The target was a fibronectin type-III domain-containing protein from Acidobacteriota.

Target sequence: MDELTPKQCEAIAQNHAIELRFTKPAGLTLEVWRREGDTTGWELIAATTRQRYVDRPTKPGQYYEYRTRAKKGEAVSDFSPSTVVYGK

Starting nanobody, numbered sequentially along the chain: QVQLQESGGGLVQPGGSLRLSCSASGSIFRVDAMGWYRQALGKQRELVANINYDGDTLYIDSVKGRFTISRDNAKNMVYLQMNSLKPEDTAVYFCNADIVLEDYPLEDDEYWGQGTQVTVSS

Predicted complex (target, then binder):
Amino acid sequence: MDELTPKQCEAIAQNHAIELRFTKPAGLTLEVWRREGDTTGWELIAATTRQRYVDRPTKPGQYYEYRTRAKKGEAVSDFSPSTVVYGK
Amino acid sequence: QVQLQESGGGLVQPGGSLRLSCSASGSIFRVDAMGWYRQALGKQRELVANINYDGDTLYIDSVKGRFTISRDNAKNMVYLQMNSLKPEDTAVYFCNADIVLEDYPLEDDEYWGQGTQVTVSS
Repeated sequence: MDELTPKQCEAIAQNHAIELRFTKPAGLTLEVWRREGDTTGWELIAATTRQRYVDRPTKPGQYYEYRTRAKKGEAVSDFSPSTVVYGK
Repeated sequence: QVQLQESGGGLVQPGGSLRLSCSASGSIFRVDAMGWYRQALGKQRELVANINYDGDTLYIDSVKGRFTISRDNAKNMVYLQMNSLKPEDTAVYFCNADIVLEDYPLEDDEYWGQGTQVTVSS
């Protein structure tokens, strides 16, 4: 599973939304995890096989942090490096 | 054009069961992942469960052991069996699918249904 550990995702703030872009093999399921503020716990917010995901709604000025990991059967990869983005 | 249609919602007492169904129709080459999300009144939509084409499942912690997702790839159907329902499970449940279209096979588009209400109360 370590070979499937995702790269750091790109996060692009948009009006009340954050677009995440992933570089991953086609068909691979990613768990998308988020936290609001660097002191809150991580929440699993989505699972997707797509190369992108839009988190909405998001609050202007709010700290968001995202990380992903691959899931295959019962196995999970390590988490990607996280990405910090502020809502717009 | 692709359409997702949910069914199976309703009113049930705590401890009860419901089975949600969702069908995908249209010019579909393949349905990759399918899933269920829910949105309670005044809250953001949250993931509930996901199943990929090969049948690998994923659940959020609050539903593990109570909910079971399954799919029928031949019919492009996904199901959510919900057992031991609690008032906290009350929400509109949305079907979601990652769909590859016959006309545009290189696009990986996301599709949503209109939602089905699940209400758990005495």

Nothing here was measured; every structure and every effect on binding is a computed prediction.

D98W+D108Y, both in the binder's CDR3, was predicted to be strongly unfavorable. D98 had hydrogen-bonded to the side chain and backbone of target T49, D108 to target R50 and Q51, and both had rested against R50. The variant had no reliable pose, suggesting that this polar loop could not accommodate one or both aromatic rings.

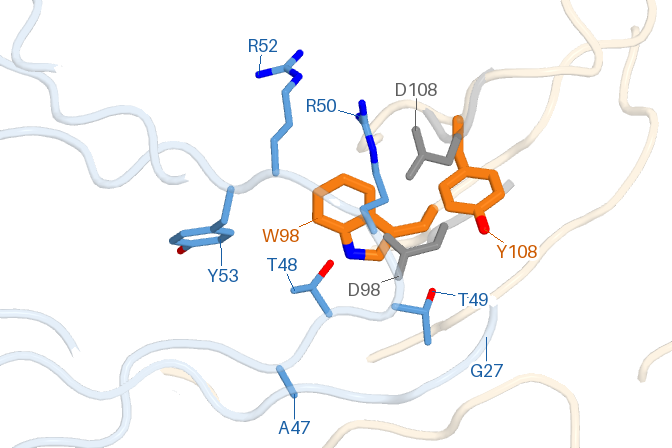
D98W+D108Y near target T48, T49 and R50, with old side chains in gray, new ones in orange and target residues in blue. The close-ups each come from a single predicted structure, whose polar contacts are dashed; a bond that most other predictions lack is treated as absent in the text.

The T57N+L58Y variant was predicted to engage the target less strongly than the starting design. In CDR2, the T57 backbone had hydrogen-bonded to target K71, while L58 lay against target E31, A47 and K71. Tyrosine may have been too large there, but the pose was too uncertain to tell.

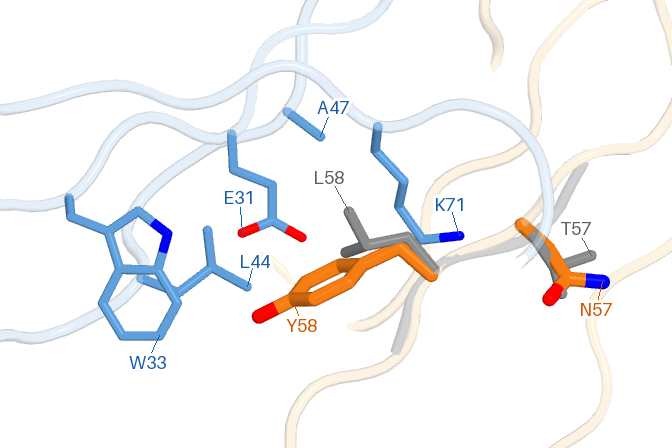
T57N+L58Y overlaid on the earlier pose, near target E31, A47 and K71.

For L58N+D98N, the computed verdict was severely detrimental. It made the binder's leucine beside target A47 polar and removed a negative charge beside target R50. Either loss could have mattered, and no dependable complex emerged.

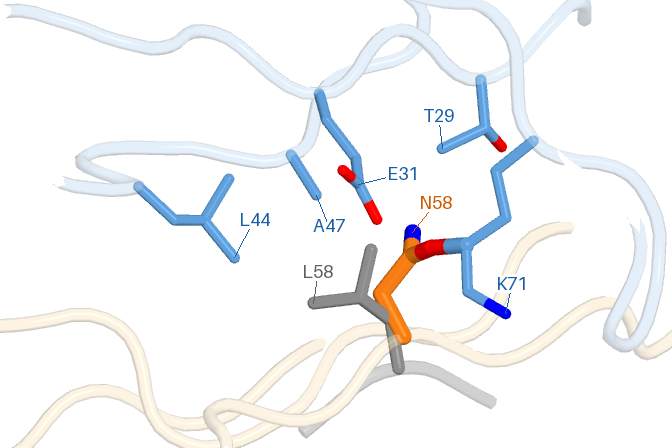
L58N beside target E31, A47 and K71.

D56V+D98S+E110D was modelled as highly unfavorable. Binder D56 had hydrogen-bonded to the backbone of target G73, which a valine side chain cannot do, and serine at 98 offered less reach toward target T49. Binder E110 had only grazed target R50. The new contacts could not be established.

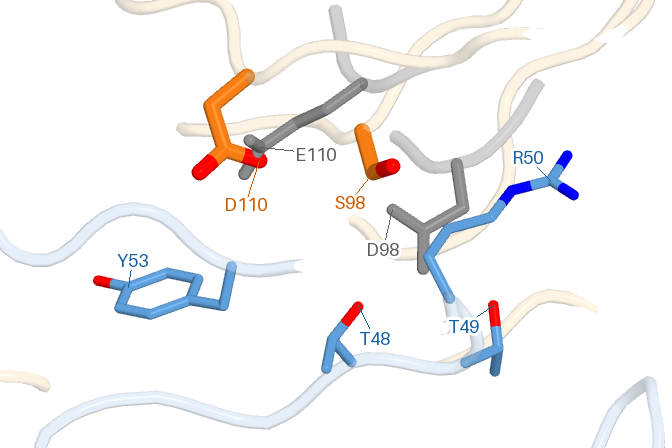
D98S+E110D near target T49, R50 and Y53.

The D32T+A33W+D109Q variant was expected to bind far less strongly than the starting design. D32 and A33 in CDR1 had only brushed target T49, as D109 in CDR3 had target R50. Such light contacts hardly explained the loss; crowding by tryptophan was plausible, but no trustworthy pose supported it.

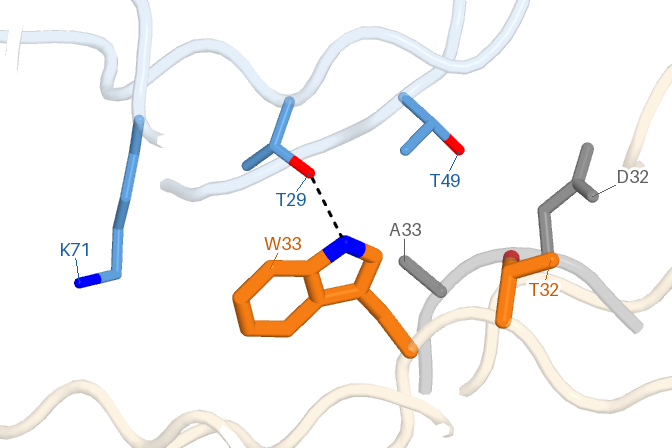
D32T+A33W near target T29, T49 and K71.

For D98E+Y104G+E107D, the predicted verdict was beneficial. Binder E98 kept the hydrogen bonds to target T49 and the contact with R50, and added packing and a hydrogen bond to T48. The extra methylene probably let the same charge reach more partners. CDR3 positions 104 and 107 made no persistent contact before or after, though they could have contributed indirectly. This became the working design.

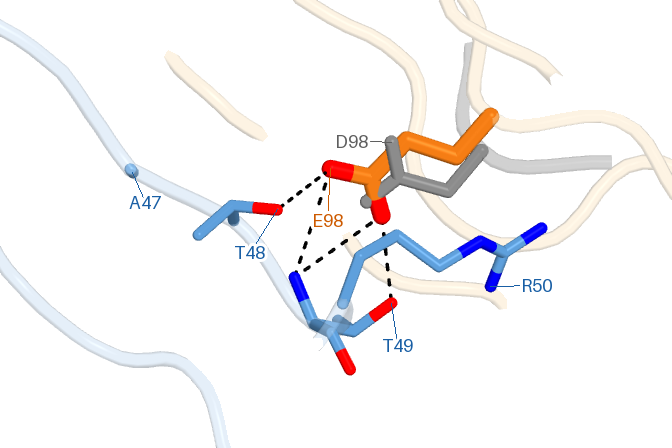
D98E beside target T48, T49 and R50.

D56P+L58Y was computed to be strongly unfavorable. In the working design, D56 formed a salt bridge with target K71 as well as its bond to G73. Proline removed that carboxylate and constrained the backbone, while tyrosine again added bulk beside target E31 and K71. The binder could not be placed with confidence.

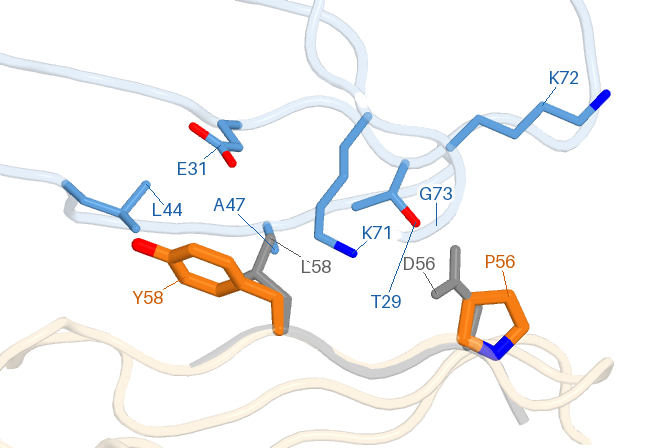
D56P+L58Y overlaid on the earlier pose, near target E31, K71 and G73.

The A33K+L106F variant was predicted to engage the target much less strongly than the working design. Binder A33 had skimmed target T49, and binder L106 had no lasting contact. The pose was unresolved, but a second loss involving a large residue at 33 hinted at limited room.

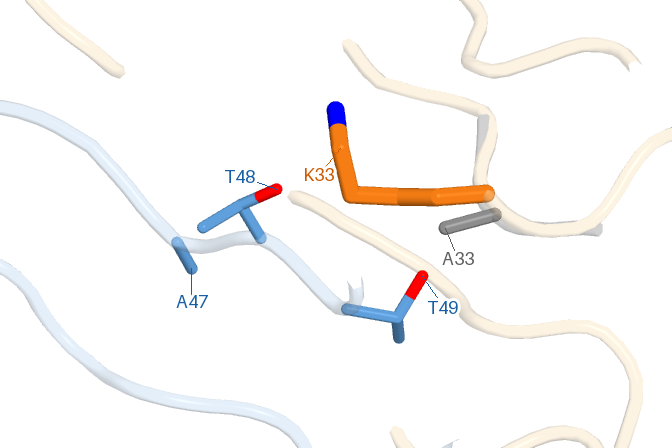
A33K beside target A47, T48 and T49.

For D32Y+D56P, the modelled verdict was very detrimental. The mutations removed the acids from two salt bridges, binder D32 to target R50 and binder D56 to target K71. Losing both may explain why no convincing complex formed.

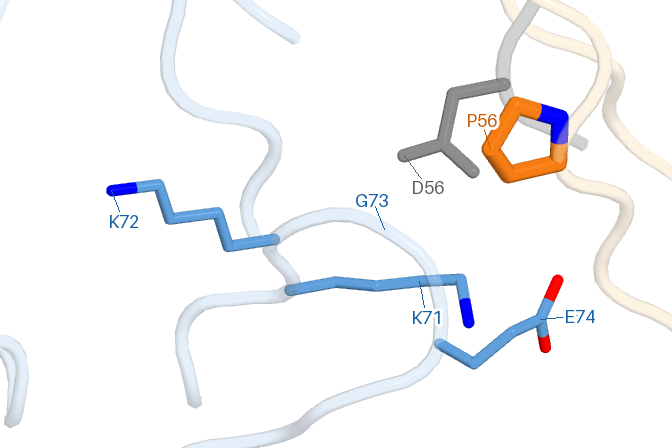
D56P beside target K71, K72 and G73.

D56Y+T57E+I99D came out as highly unfavorable in the prediction. The binder again lost the aspartate that held target K71 and G73, and gained acids at 57, whose backbone had bonded to K71, and at 99, on the fringe of target R50. Without a credible pose, the effects could not be separated.

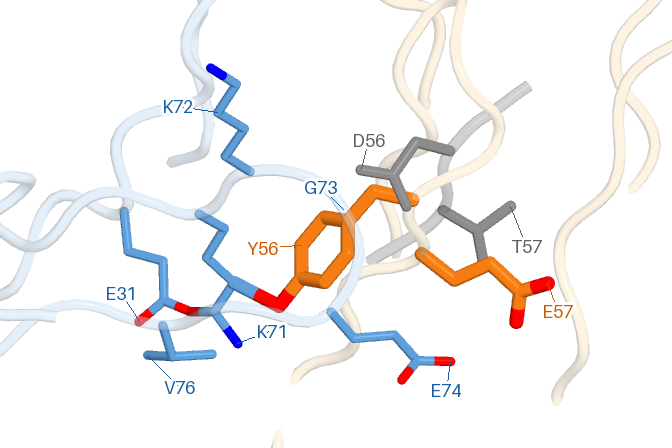
D56Y+T57E near target K71, G73 and E74.

The L58T+L106P variant was predicted to engage the target more strongly than the working design. Binder L58 had been lying against target E31 and K71, whereas the smaller, β-branched threonine settled against A47 and K71. Binder P106 made no regular contact, but the nearby I99 backbone gained a hydrogen bond to target R50, so proline may have helped shape CDR3. Both mutations were carried forward.

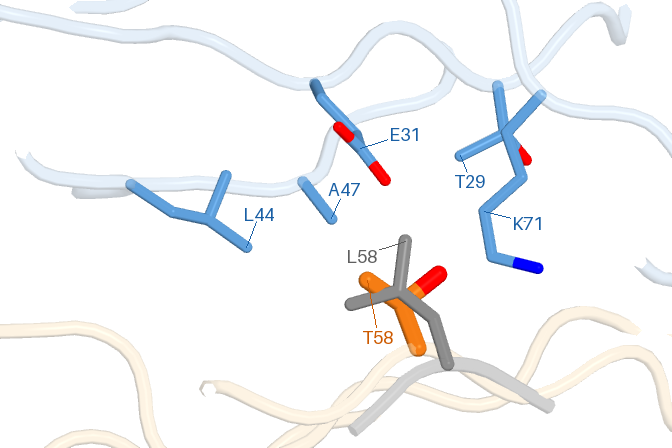
L58T beside target E31, A47 and K71.

For D56G+D109F, the computed verdict was detrimental. Glycine lost the aspartate's packing and hydrogen bond to target G73, and phenylalanine lost a faint contact with target R52. The binder shifted, gaining CDR2 hydrogen bonds to target G73 and E74 but giving up its D32 salt bridge and the bonds from framework Q44 to target R34 and P57.

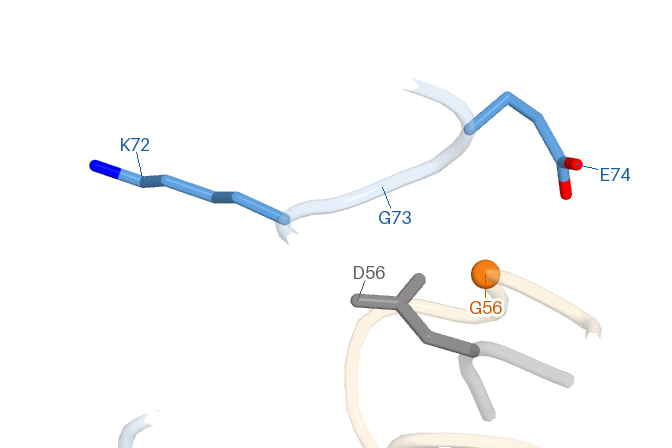
D56G beside target K72, G73 and E74.

D32Q+T58M+E110I was predicted to be strongly unfavorable. Binder M58 added contact with target E31, and binder I110 leaned on target R50. However, R50 lost both its salt bridge to binder position 32 and its bond to the I99 backbone. The added packing apparently did not make up for the polar contacts lost.

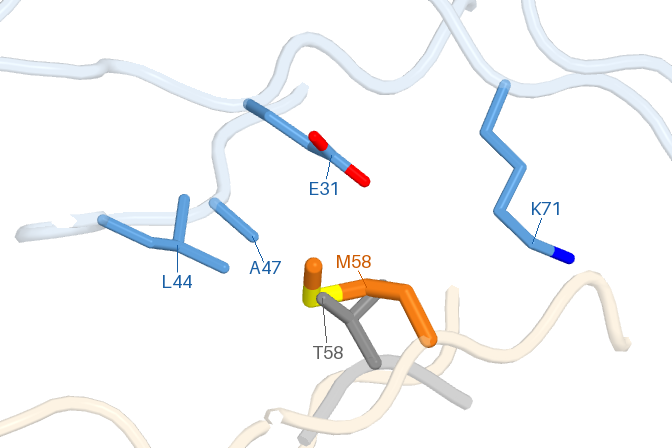
T58M beside target E31, A47 and K71.

The D56Y+E98H variant was expected to bind far less strongly than the working design. Rings replaced the binder's acids at two hydrogen-bonding sites, one facing target G73 and the other target T48 and T49. Disturbing both probably accounted for the lack of a settled pose.

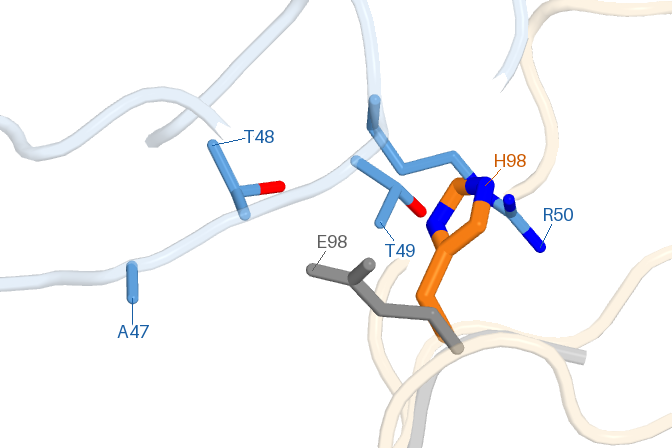
E98H overlaid on the earlier pose, near target T48, T49 and R50.

For Y59V+E98H+I99P, the predicted verdict was severely detrimental. Binder H98 still lay against target T48 and R50, and its backbone bonded to R50, but the hydrogen bonds to T48 and T49 were gone. Binder P99 kept its backbone bond to R50, and V59 lost only a glancing contact with target L44, leaving the missing glutamate as the likeliest cause.

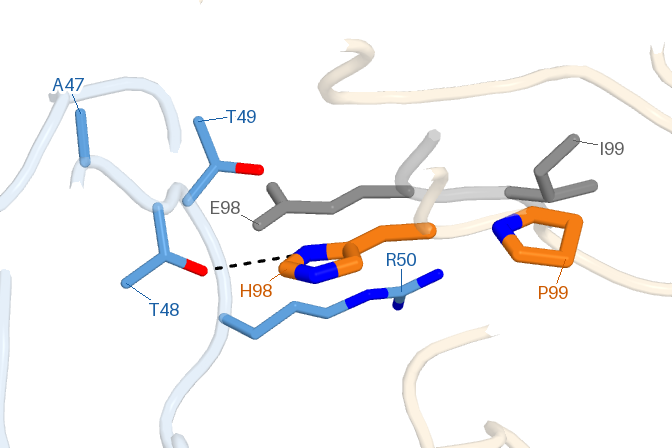
E98H+I99P near target T48, T49 and R50.

E98I+I99F was modelled as very unfavorable. Binder I98 retained only the packing against target R50, its side chain being unable to hydrogen-bond to the target threonines. R50 also lost its backbone bond from binder position 99 and its salt bridge with D32. Hydrophobic bulk seemed a poor substitute for this network.

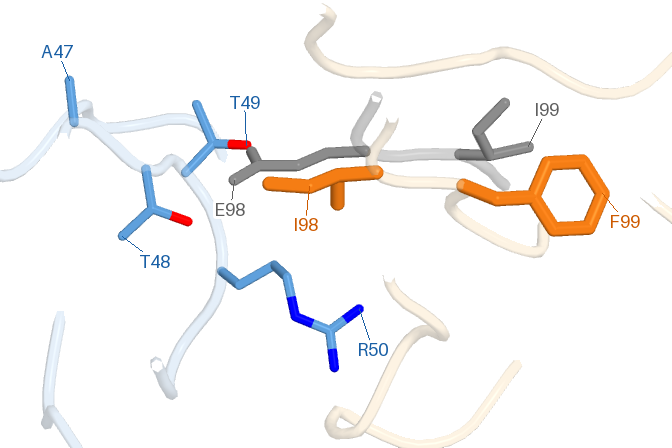
E98I+I99F near target T48, T49 and R50.

The E98N+I99V+E110F variant was computed to engage the target much less strongly than the working design. Binder V99 preserved the backbone bond to target R50, and F110 gained packing against target T48 and Y53. Yet the shorter, neutral N98 bonded to neither target threonine, suggesting that polarity alone was insufficient there.

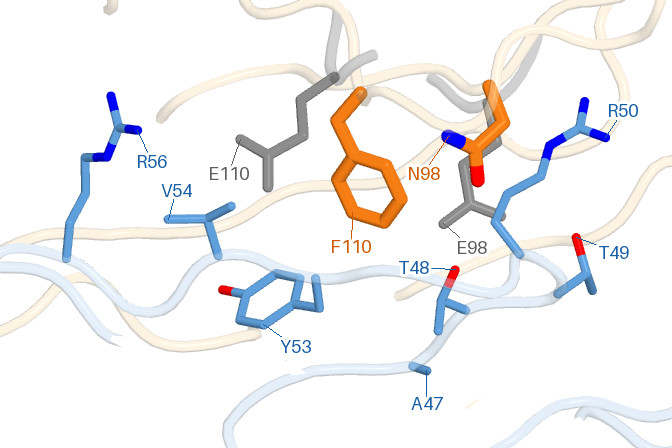
E98N+E110F near target T48, T49, R50 and Y53.

For T58G+E98L, the modelled verdict was highly detrimental. Glycine removed the side chain resting on target A47 and K71, and leucine removed the carboxylate serving target T48 and T49. With both CDR2 and CDR3 presumably weakened, no reliable arrangement was found.

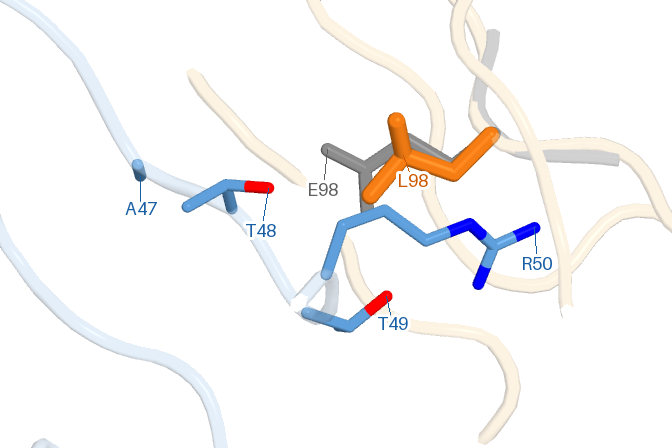
E98L overlaid on the earlier pose, near target T48, T49 and R50.

T58I+D108S was predicted to be favorable. Isoleucine kept threonine's β-branch and its contacts with target A47 and K71, while also reaching T29 and E31. Binder D108 had only skirted target R50 and R52, whereas the S108 backbone hydrogen-bonded to R50. Binder D109 took over the R50 salt bridge from D32, and binder N52 bonded to target T29, although framework bonds to target R34 and I45 were lost. Either mutation could have driven the gain, and both were kept.

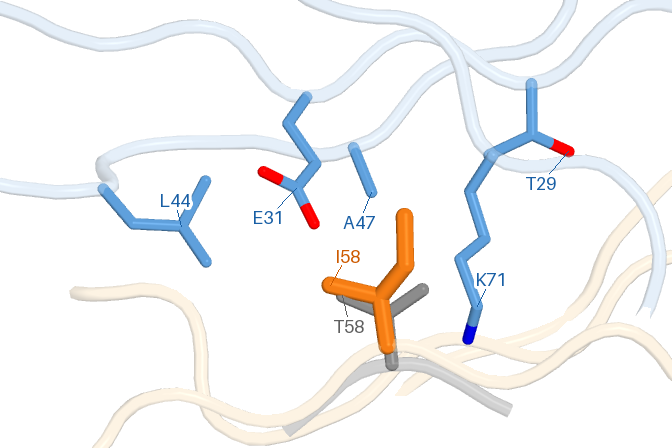
T58I beside target T29, E31, A47 and K71.

That variant was the best overall, predicted to bind far better than the start, from which it differed by L58I+D98E+Y104G+L106P+E107D+D108S.

Final sequence: QVQLQESGGGLVQPGGSLRLSCSASGSIFRVDAMGWYRQALGKQRELVANINYDGDTIYIDSVKGRFTISRDNAKNMVYLQMNSLKPEDTAVYFCNAEIVLEDGPPDSDEYWGQGTQVTVSS

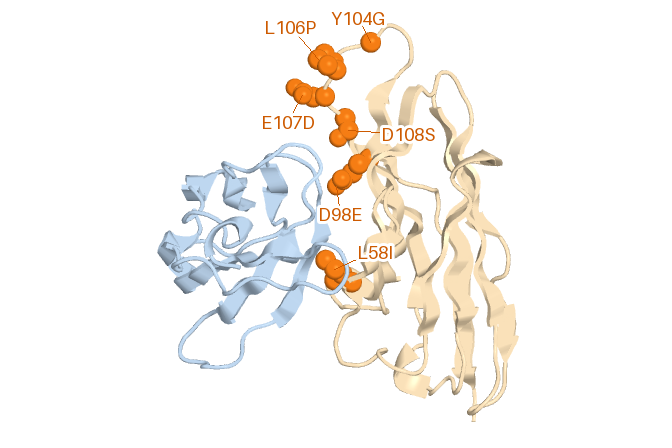
The final complex, with the target in pale blue, the binder in pale orange and side chains that differ from the start as orange spheres.

The predictions favored a binder that held two target loops, with framework Y37, L47 and I60 covering the target strand around L44 and A46. Because mutations always came together, the preferences at single positions remain inferences. The clearest was for an acid at binder position 98, ideally glutamate, hydrogen-bonding to target T48 and T49 beside R50. That arginine was also served by a CDR3 backbone hydrogen bond and a salt bridge from binder D32 or D109. In CDR2, the predictions favored aspartate at 56 against target G73, a backbone bond from 57 to target K71, and a compact β-branched residue at 58, with isoleucine in the best design. They went against variants that removed the acid at 32, 56 or 98, enlarged 33, or put tyrosine, methionine, asparagine or glycine at 58, and extra hydrophobic packing did not rescue the loss of E98.